# Editing a nanobody against a Bacteroidota phosphatase

The target is a protein-tyrosine-phosphatase from Bacteroidota: MKILMVCLGNICRSPLAEGIMQHLSDEQGLNWTVDSAGTGSWHVGEGPDKRSVRAARNHGIDISKQVCRQFKTKDFDRFDHIFVMDKNNLSDVLNMARDDDDAQKVKLLLGDKVVPDPYYDDNQFEPVFELIEGGCKDIIKELKNLTQPSPKERT

The starting nanobody, numbered sequentially rather than by an antibody scheme: QVQLQESGGGLVQAGGSLRLSCAASGFLIWFFDVGWYRQAPGKEREFVAWIFNPDRTKYADSVKGRFTISRDNAKNTVYLQMNSLKPEDTAVYYCARRVNLGGLEYYYWGQGTQVTVSS

Structure prediction before any mutation:
């Protein structure tokens, strides 16, 4: 399973989502590949925001070696699922979709809820971590159930 | 256990409206591709509508402008609002969950609900 996490800058929210999902995959022996990207380019080549690094570290997850990159149309070919943090991210990624097959890969991490951008409020990084963790746990549960497809259930 | 339960079908006169519901259990509807298909007597099952996310939907050309798909994630339910109904809309309507695994598409089908549009 190949999963991409996307937010605006790829320094606060999507690095946490990458780290959390990769950690949960490793704990459960799933051998998934998780990556992240940003819809913007301002931070390309930078590491994650130190406040996100600290929030992840407080939960035993090291994201400090991640490198910010920009989301590219080629990412639709590389990943099975693309999860975005908010509705602006959703719109930006869908505008790059080439067809309905690309668009079907893209979903909000929290369904109809958004992960707020914590950039301007130091107190929001731990709540944001918890929101993302909850979403990742829901997704991993749904995806694990697909290991037993039922193609004979089509009458 | 994955289940899809359609409701809201019935008999309606041409020009009328119906709202179909698909209550899902055993999975989160926002995570999967969920939508509506229909099958008229003597025809193959055909695509009607689906919802990818809150801001992106797709419709068959034959229903564009008349049908609206929506979802309520808190109720784990997908809806199909059908307006300006025509006799050719008469069919069994199926809710479906679609999943792509390794390039192969897998469908979970509901039991279907009959929609009959009289002239």
């Amino acid at each position: 399973m190949k999963i991409l996490m996307v937010c605006l800058g790829n320094i606060c929210r999507s690095p946490l989502a990458e780290g959390i999902m990769q950690h949960l995959s490793d704990e459960q022996g799933l051998n998934w590949t998780v990556d992240s990207a940003g819809t913007g380019s301002w931070h390309v080549g930078e590491g994650p925001d130190k406040r996100s690094v600290r929030a992840a570290r407080n939960h035993g997850i090291d994201i400090s070696k991640q490198v910010c990159r920009q989301f590219k149309t080629k990412d639709f070919d590389r990943f099975d699922h693309i999860f975005v943090m908010d509705k602006n991210n959703l719109s930006d990624v869908l505008n790059m979709a080439r067809d309905d097959d690309d668009a079907q890969k893209v979903k909000l991490l929290l369904g109809d809820k958004v992960v707020p951008d914590p950039y301007y409020d130091d107190n929001q990084f731990e709540p944001v971590f918890e929101l993302i963790e909850g979403g990742c746990k829901d997704i991993i549960k749904e995806l694990k159930n697909l290991t037993q497809p039922s193609p004979k259930e089509r009458t | 256990q994955v289940q899809l339960q359609e409701s809201g079908g019935g008999l309606v006169q041409a020009g009328g409206s119906l709202r179909l519901s698909c209550a899902a259990s055993g999975f989160l509807i926002w995570f999967f591709d969920v939508g509506w298909y229909r099958q008229a007597p003597g025809k193959e099952r055909e695509f009607v509508a689906w919802i990818f996310n809150p801001d992106r939907t797709k419709y068959a050309d034959s229903v564009k402008g008349r049908f609206t798909i929506s979802r309520d994630n808190a109720k784990n339910t997908v809806y199909l609002q059908m307006n300006s109904l025509k006799p050719e809309d008469t069919a069994v309507y199926y809710c479906a969950r679609r999943v792509n695994l390794g390039g192969l598409e897998y469908y979970y089908w509901g039991q279907g609900t009959q929609v009959t549009v009289s002239s």

All structures and effects on binding are computed predictions, and none has been tested experimentally.

## The aromatic side chains of the binding loops

The first design combined F52P in CDR2 with V99I in CDR3. The binder's Phe52 rested on target Gln104, and its Val99 on target Leu146. The pair was predicted to be harmless but no better, and was dropped. Pro52 only grazed target Lys107, while Ile99 still met Leu146, suggesting that the ring at 52 contributed little at this stage.

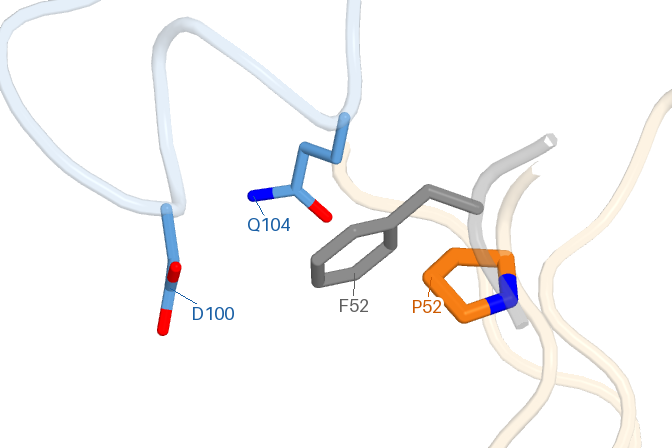
F52P near target Asp100 and Gln104, with the old side chain gray, the new one orange and target residues blue. Throughout, dashed lines are the polar contacts of just the one model drawn; the text counts only contacts that most of the models share.

F32Y added a hydroxyl to a CDR1 ring that lay against Glu142 and Leu146 on a target helix. The design ranked about level with the start and was not kept. Tyr32 preserved both contacts and added a hydrogen bond to Glu142, perhaps gaining little because water can satisfy the same groups.

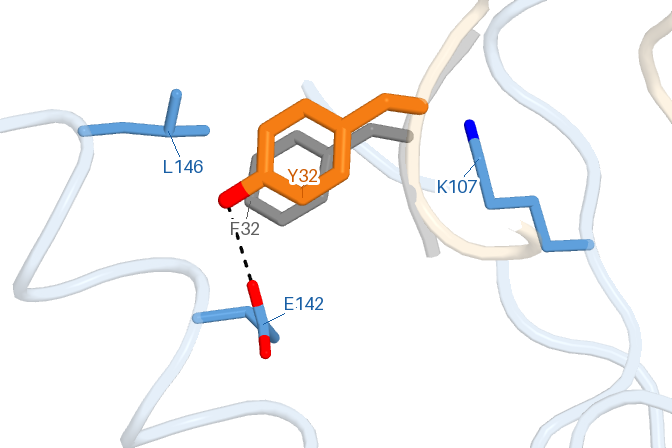
F32Y beside target Lys107, Glu142 and Leu146.

Next door, F31S replaced a ring nestled among target Phe83, Ile139, Glu142 and Leu143. This edit was expected to reduce affinity sharply and was discarded. The variant could not be placed reliably on the target, so its contacts were unknown. A small polar serine probably could not cover this largely hydrophobic patch between strand and helix.

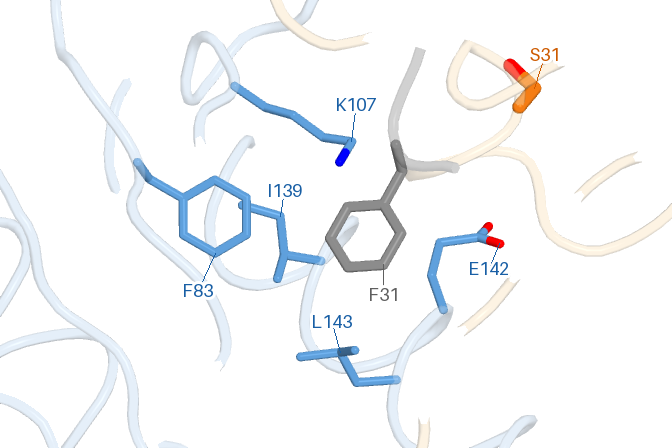
F31S laid onto the earlier design's pose, with target Phe83, Ile139, Glu142 and Leu143.

In CDR3, Y106M changed a residue that leaned on target Pro149. Predicted affinity hardly moved, and the starting design stayed. Met106 touched target Glu153 instead, apparently an even trade along the target's tail.

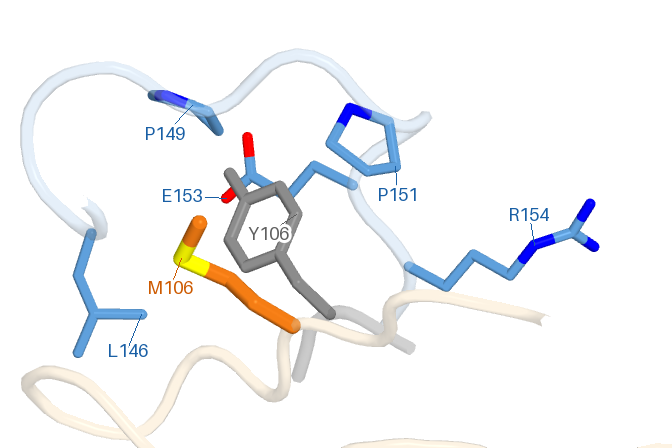
Y106M near target Leu146, Pro149 and Glu153.

W50L shrank a CDR2 side chain that only brushed target Gln104. It was predicted to be neutral and was set aside. Leu50 made equally faint contact, consistent with a position at the margin of the interface.

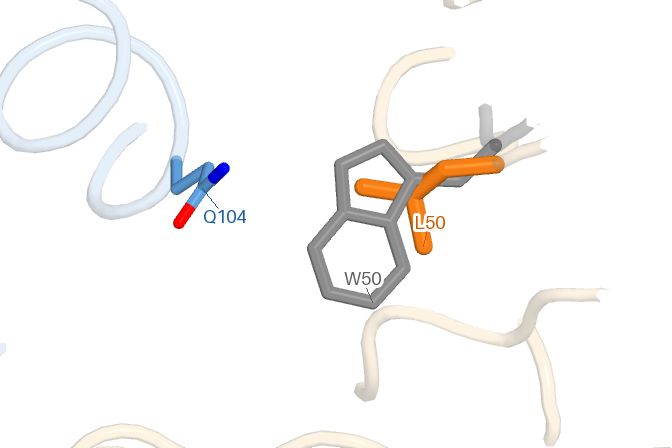
W50L beside target Gln104.

F32Y then returned together with Y106T, altering the rings that met target Glu142 and Leu146, and target Pro149, respectively. The combination ranked higher and became the best design so far. Tyr32 again hydrogen-bonded to Glu142, while Thr106 had no lasting target contact. Since F32Y alone had been neutral, the gain presumably required Y106T, by itself or in partnership, though the contacts did not show why.

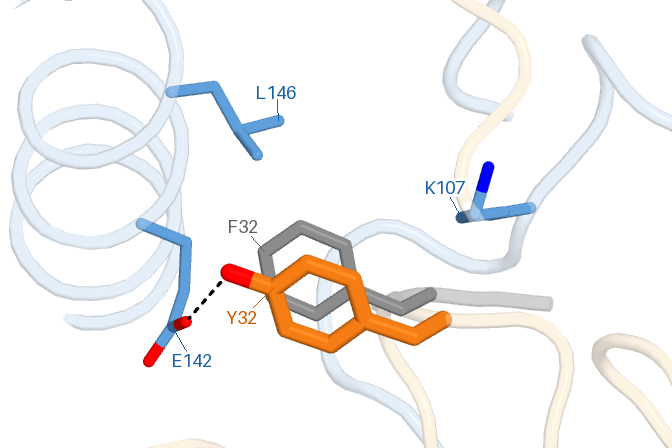
F32Y in the paired design, with target Lys107, Glu142 and Leu146.

## The hydrophobic patches at target Leu90 and Phe83

D55L replaced a CDR2 aspartate that had no regular partner on the target. Affinity was expected to stay near that of the best design so far, so the edit was not adopted. Leu55 reached target Leu90, Ser91 and Leu94, and the binder's Arg97 and Tyr108 picked up target Glu153. However, binder Pro54 lost Leu90, which may have offset these gains.

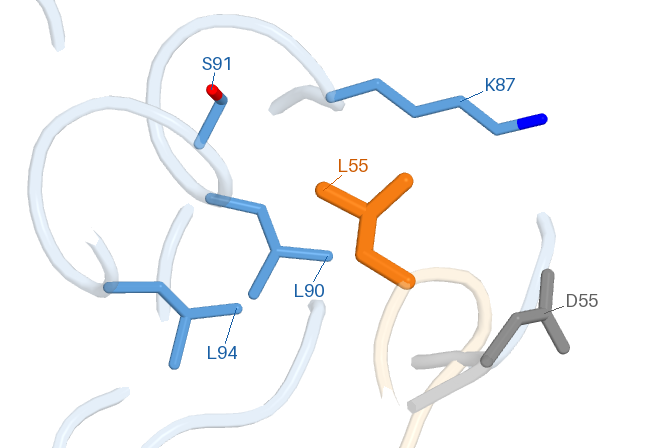
D55L, with the old binder laid onto the new pose, near target Leu90, Ser91 and Leu94.

The next design joined D55L to F31M and V99L. In the binder, Asp55 still lacked a partner, Phe31 occupied the patch around target Phe83, and Val99 touched target Leu146. The result was expected to be a stronger binder, and all three edits were carried forward. Met31 and Leu99 kept their predecessors' partners, and Leu55 lay on target Leu90 and Ser91. The pose also shifted, bringing binder Trp30, Phe52 and Asn53 against target Leu109, Asp100 and Leu90, respectively. A flexible methionine may have helped the loops settle, but no single edit could be credited.

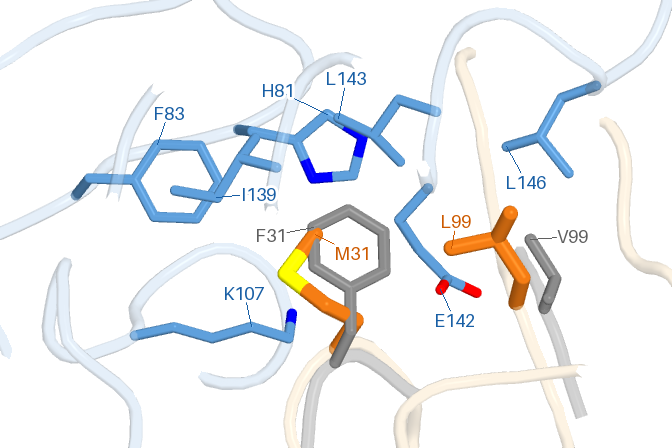
F31M and V99L among target Phe83, Ile139, Glu142, Leu143 and Leu146.

## The target helix from Asp100 to Gln104

D33V removed a charge from CDR1. Asp33 had formed a salt bridge with target Lys107 in the starting design, but by now it merely skimmed target Gln104. The edit was predicted to be helpful and was retained. Val33 sat against Gln104, binder Phe52 gained target Ala103, and binder Asn100 hydrogen-bonded to target Asp101. Meanwhile, binder Trp30 lost target Leu110, and binder Asn53 lost a hydrogen bond to the backbone of target Val106. An unpaired carboxylate is costly to shield from water, so valine probably suited this spot better.

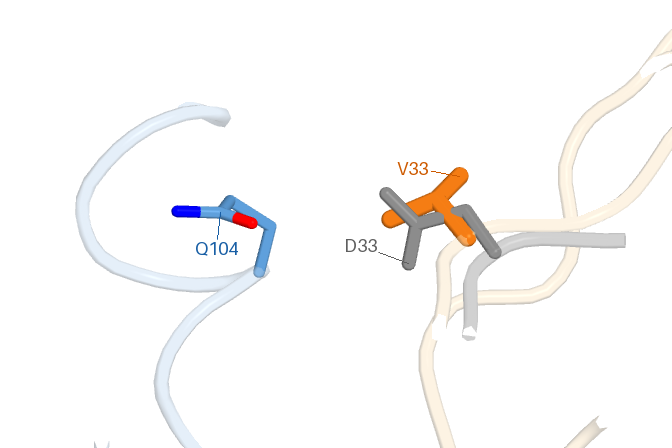
D33V beside target Gln104.

R98Y exchanged a CDR3 arginine that formed a salt bridge with target Asp101. This edit was expected to enhance affinity and joined the best design so far. Yet Tyr98 scarcely reached Asp101, binder Glu105 came close to that same negative charge, and binder Leu99 eased away from target Leu146. These contacts did not explain the gain, although it suggested that the salt bridge had been dispensable.

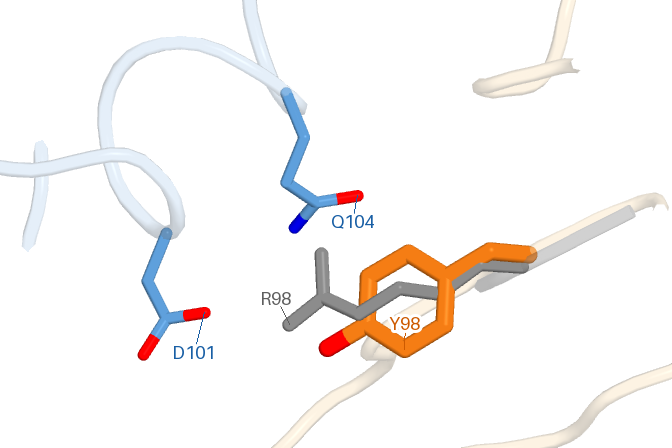
R98Y near target Asp101 and Gln104.

F52I revisited the CDR2 ring, which now spanned target Asp100, Ala103 and Gln104. The design ranked lower, so phenylalanine stayed. Ile52 held Ala103 and Gln104 but missed Asp100, while binder Pro54 and Lys58 lost their packing against target Leu108 and Asp100, respectively. Proline had been tolerated here alongside V99I, but the ring had probably become more valuable since then, as it came to cover more of the helix.

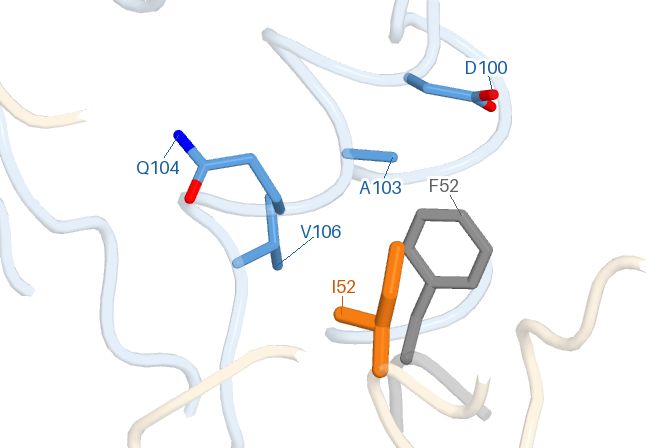
F52I against target Asp100, Ala103 and Gln104.

## The flanks of the interface

Y32N, Y98L and L101R came together. Binder Tyr32 had engaged target Glu142 and Leu146, Tyr98 had grazed target Asp101, and Leu101 had rested on target Met1 and Asp80. The design was expected to be a much weaker binder and was rejected. Asn32 kept the hydrogen bond to Glu142 but lost the ring's packing, and Leu98 only brushed target Gln104. Arg101 turned to bond with the backbone of Leu146 and pair with target Glu153. Binder Leu99 regained Leu146, but CDR2 gave up contacts with target Leu94, Asp100 and Ala103. The new polar links apparently failed to repay the lost packing, though the blame could not be assigned to one edit.

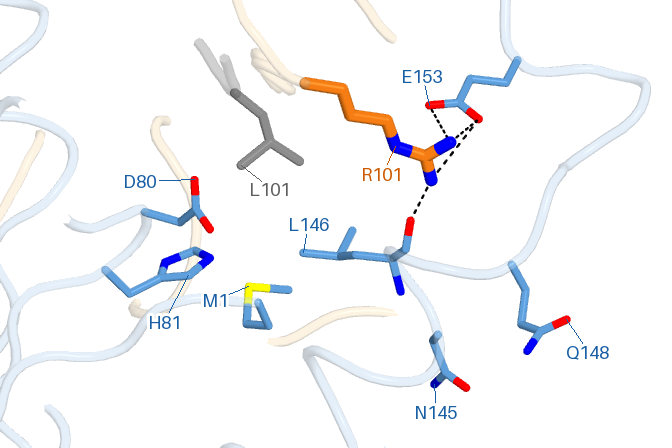
L101R with target Met1, Asp80, Leu146 and Glu153.

L55F enlarged the CDR2 side chain lying on target Leu90 and Ser91. It was predicted to be harmful, and leucine remained. Phe55 added target Lys87 and binder Pro54 regained Leu90, but binder Arg56 and Lys58 no longer packed against target Leu94 and Asp100, respectively. The bulkier ring may have won its own contacts by displacing its neighbors.

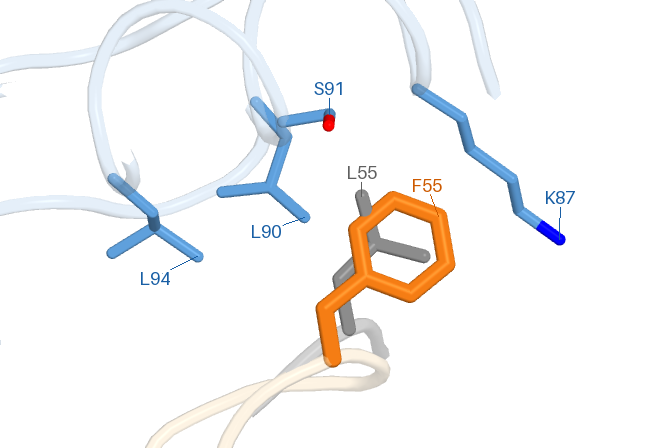
L55F along target Lys87, Leu90, Ser91 and Leu94.

With L99Y, a ring replaced a CDR3 leucine in glancing contact with target Gln104 and Leu146. The ranking was essentially unchanged, and the edit was left out. Tyr99 lay against target His81 and Leu146 and hydrogen-bonded to the histidine. The cost of burying polar groups may have cancelled the benefit.

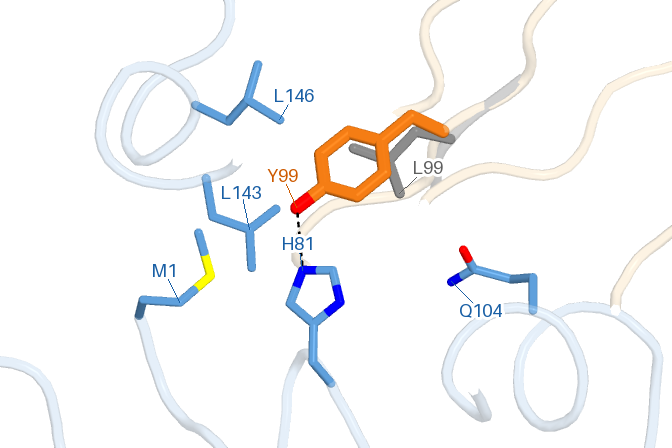
L99Y near target His81, Gln104 and Leu146.

R97Y altered a CDR3 arginine that only just reached target Leu146. The design ranked far lower and was abandoned. Tyr97 made no persistent target contact, binder Asn100 lost its hydrogen bond to target Asp101, and binder Lys58 lost its packing on target Asp100. Direct contacts hardly explained so large a drop. Arg97 may have supported the loop's shape or supplied a useful positive charge.

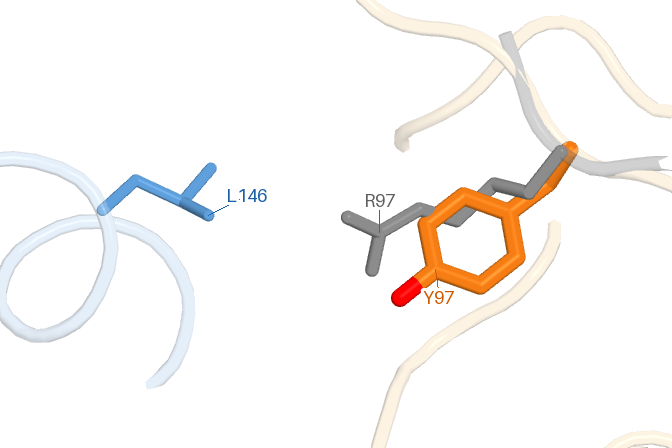
R97Y near target Leu146.

F27N and L55T made two binder positions polar. Phe27 in CDR1 had lightly touched target Glu142, and Leu55 had covered target Leu90 and Ser91. Together the edits were expected to reduce affinity greatly, and neither was kept. Asn27 remained marginal, and Thr55 only skimmed target Leu90 and Leu94. CDR1 rearranged, gaining contacts with target Asp138 and Lys107, but its Leu28 lost a backbone hydrogen bond to Glu142, Met31 lost Glu142, and Trp30 left target Leu109. Either weaker internal support for CDR1 or thinner packing at 55 could have been responsible.

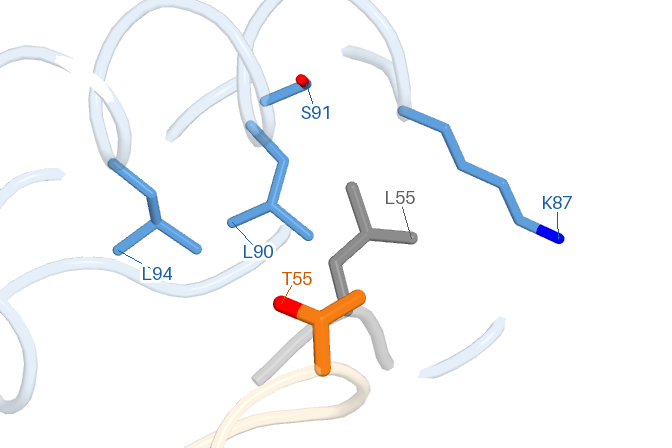
L55T beside target Leu90, Ser91 and Leu94.

G102S gave a side chain to a CDR3 glycine that hardly met target Asp80. No real change in affinity was predicted, so glycine stayed. Ser102 hydrogen-bonded to Asp80, while binder Lys58 lost its packing on target Asp100, possibly another even exchange.

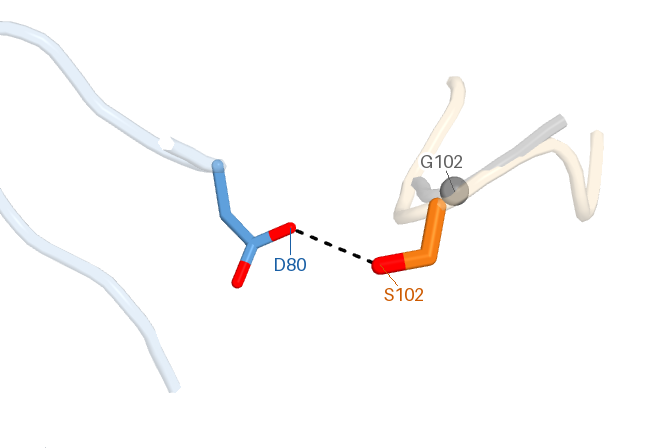
G102S beside target Asp80.

## The interface as a whole

The best design overall carried F31M, F32Y, D33V, D55L, R98Y, V99L and Y106T. It ranked far higher than the start, and its interface was modeled with confidence.

Its sequence: QVQLQESGGGLVQAGGSLRLSCAASGFLIWMYVVGWYRQAPGKEREFVAWIFNPLRTKYADSVKGRFTISRDNAKNTVYLQMNSLKPEDTAVYYCARYLNLGGLETYYWGQGTQVTVSS

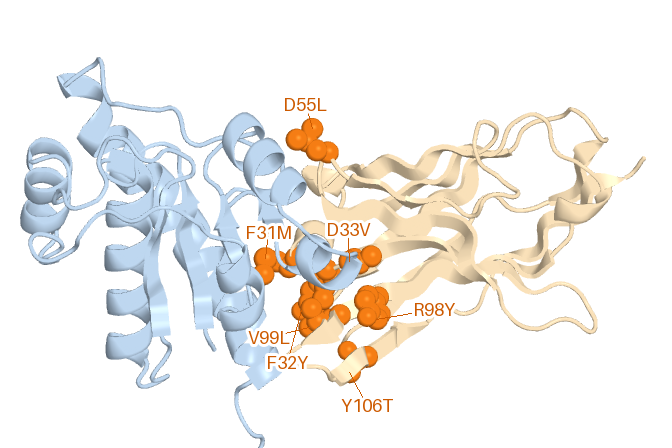
The whole final complex, with the target pale blue, the binder pale orange and side chains that differ from the start as orange spheres.

The predictions favored an interface carried by CDR1 and CDR2. Binder position 31 called for a sizeable hydrophobic side chain, methionine or phenylalanine, against target Phe83, Ile139 and Leu143. An aromatic ring at 32 covered target Glu142 and Leu146, with binder Leu28 and Trp30 extending that surface. Around target Gln104, the preferred binder residues were a small nonpolar valine at 33 and, in the final pose, phenylalanine at 52. Leucine at 55 suited target Leu90, with binder Arg56 and Lys58 continuing toward target Leu94 and Asp100.

In CDR3, the predictions favored arginine at 97 and tyrosine at 98, although neither made much direct contact. Binder Asn100 bonded to target Asp101 and Gln104, binder Leu101 rested on target Met1 and Asp80, and position 99 tolerated several side chains.

The models argued against serine at 31, isoleucine at 52, phenylalanine at 55 and tyrosine at 97, and against the combined edits that traded hydrophobic side chains for polar ones at 27 and 55 or at 32 and 101. An extra hydrogen bond or salt bridge was a poor guide to predicted affinity unless weighed against what the rest of the interface gave up.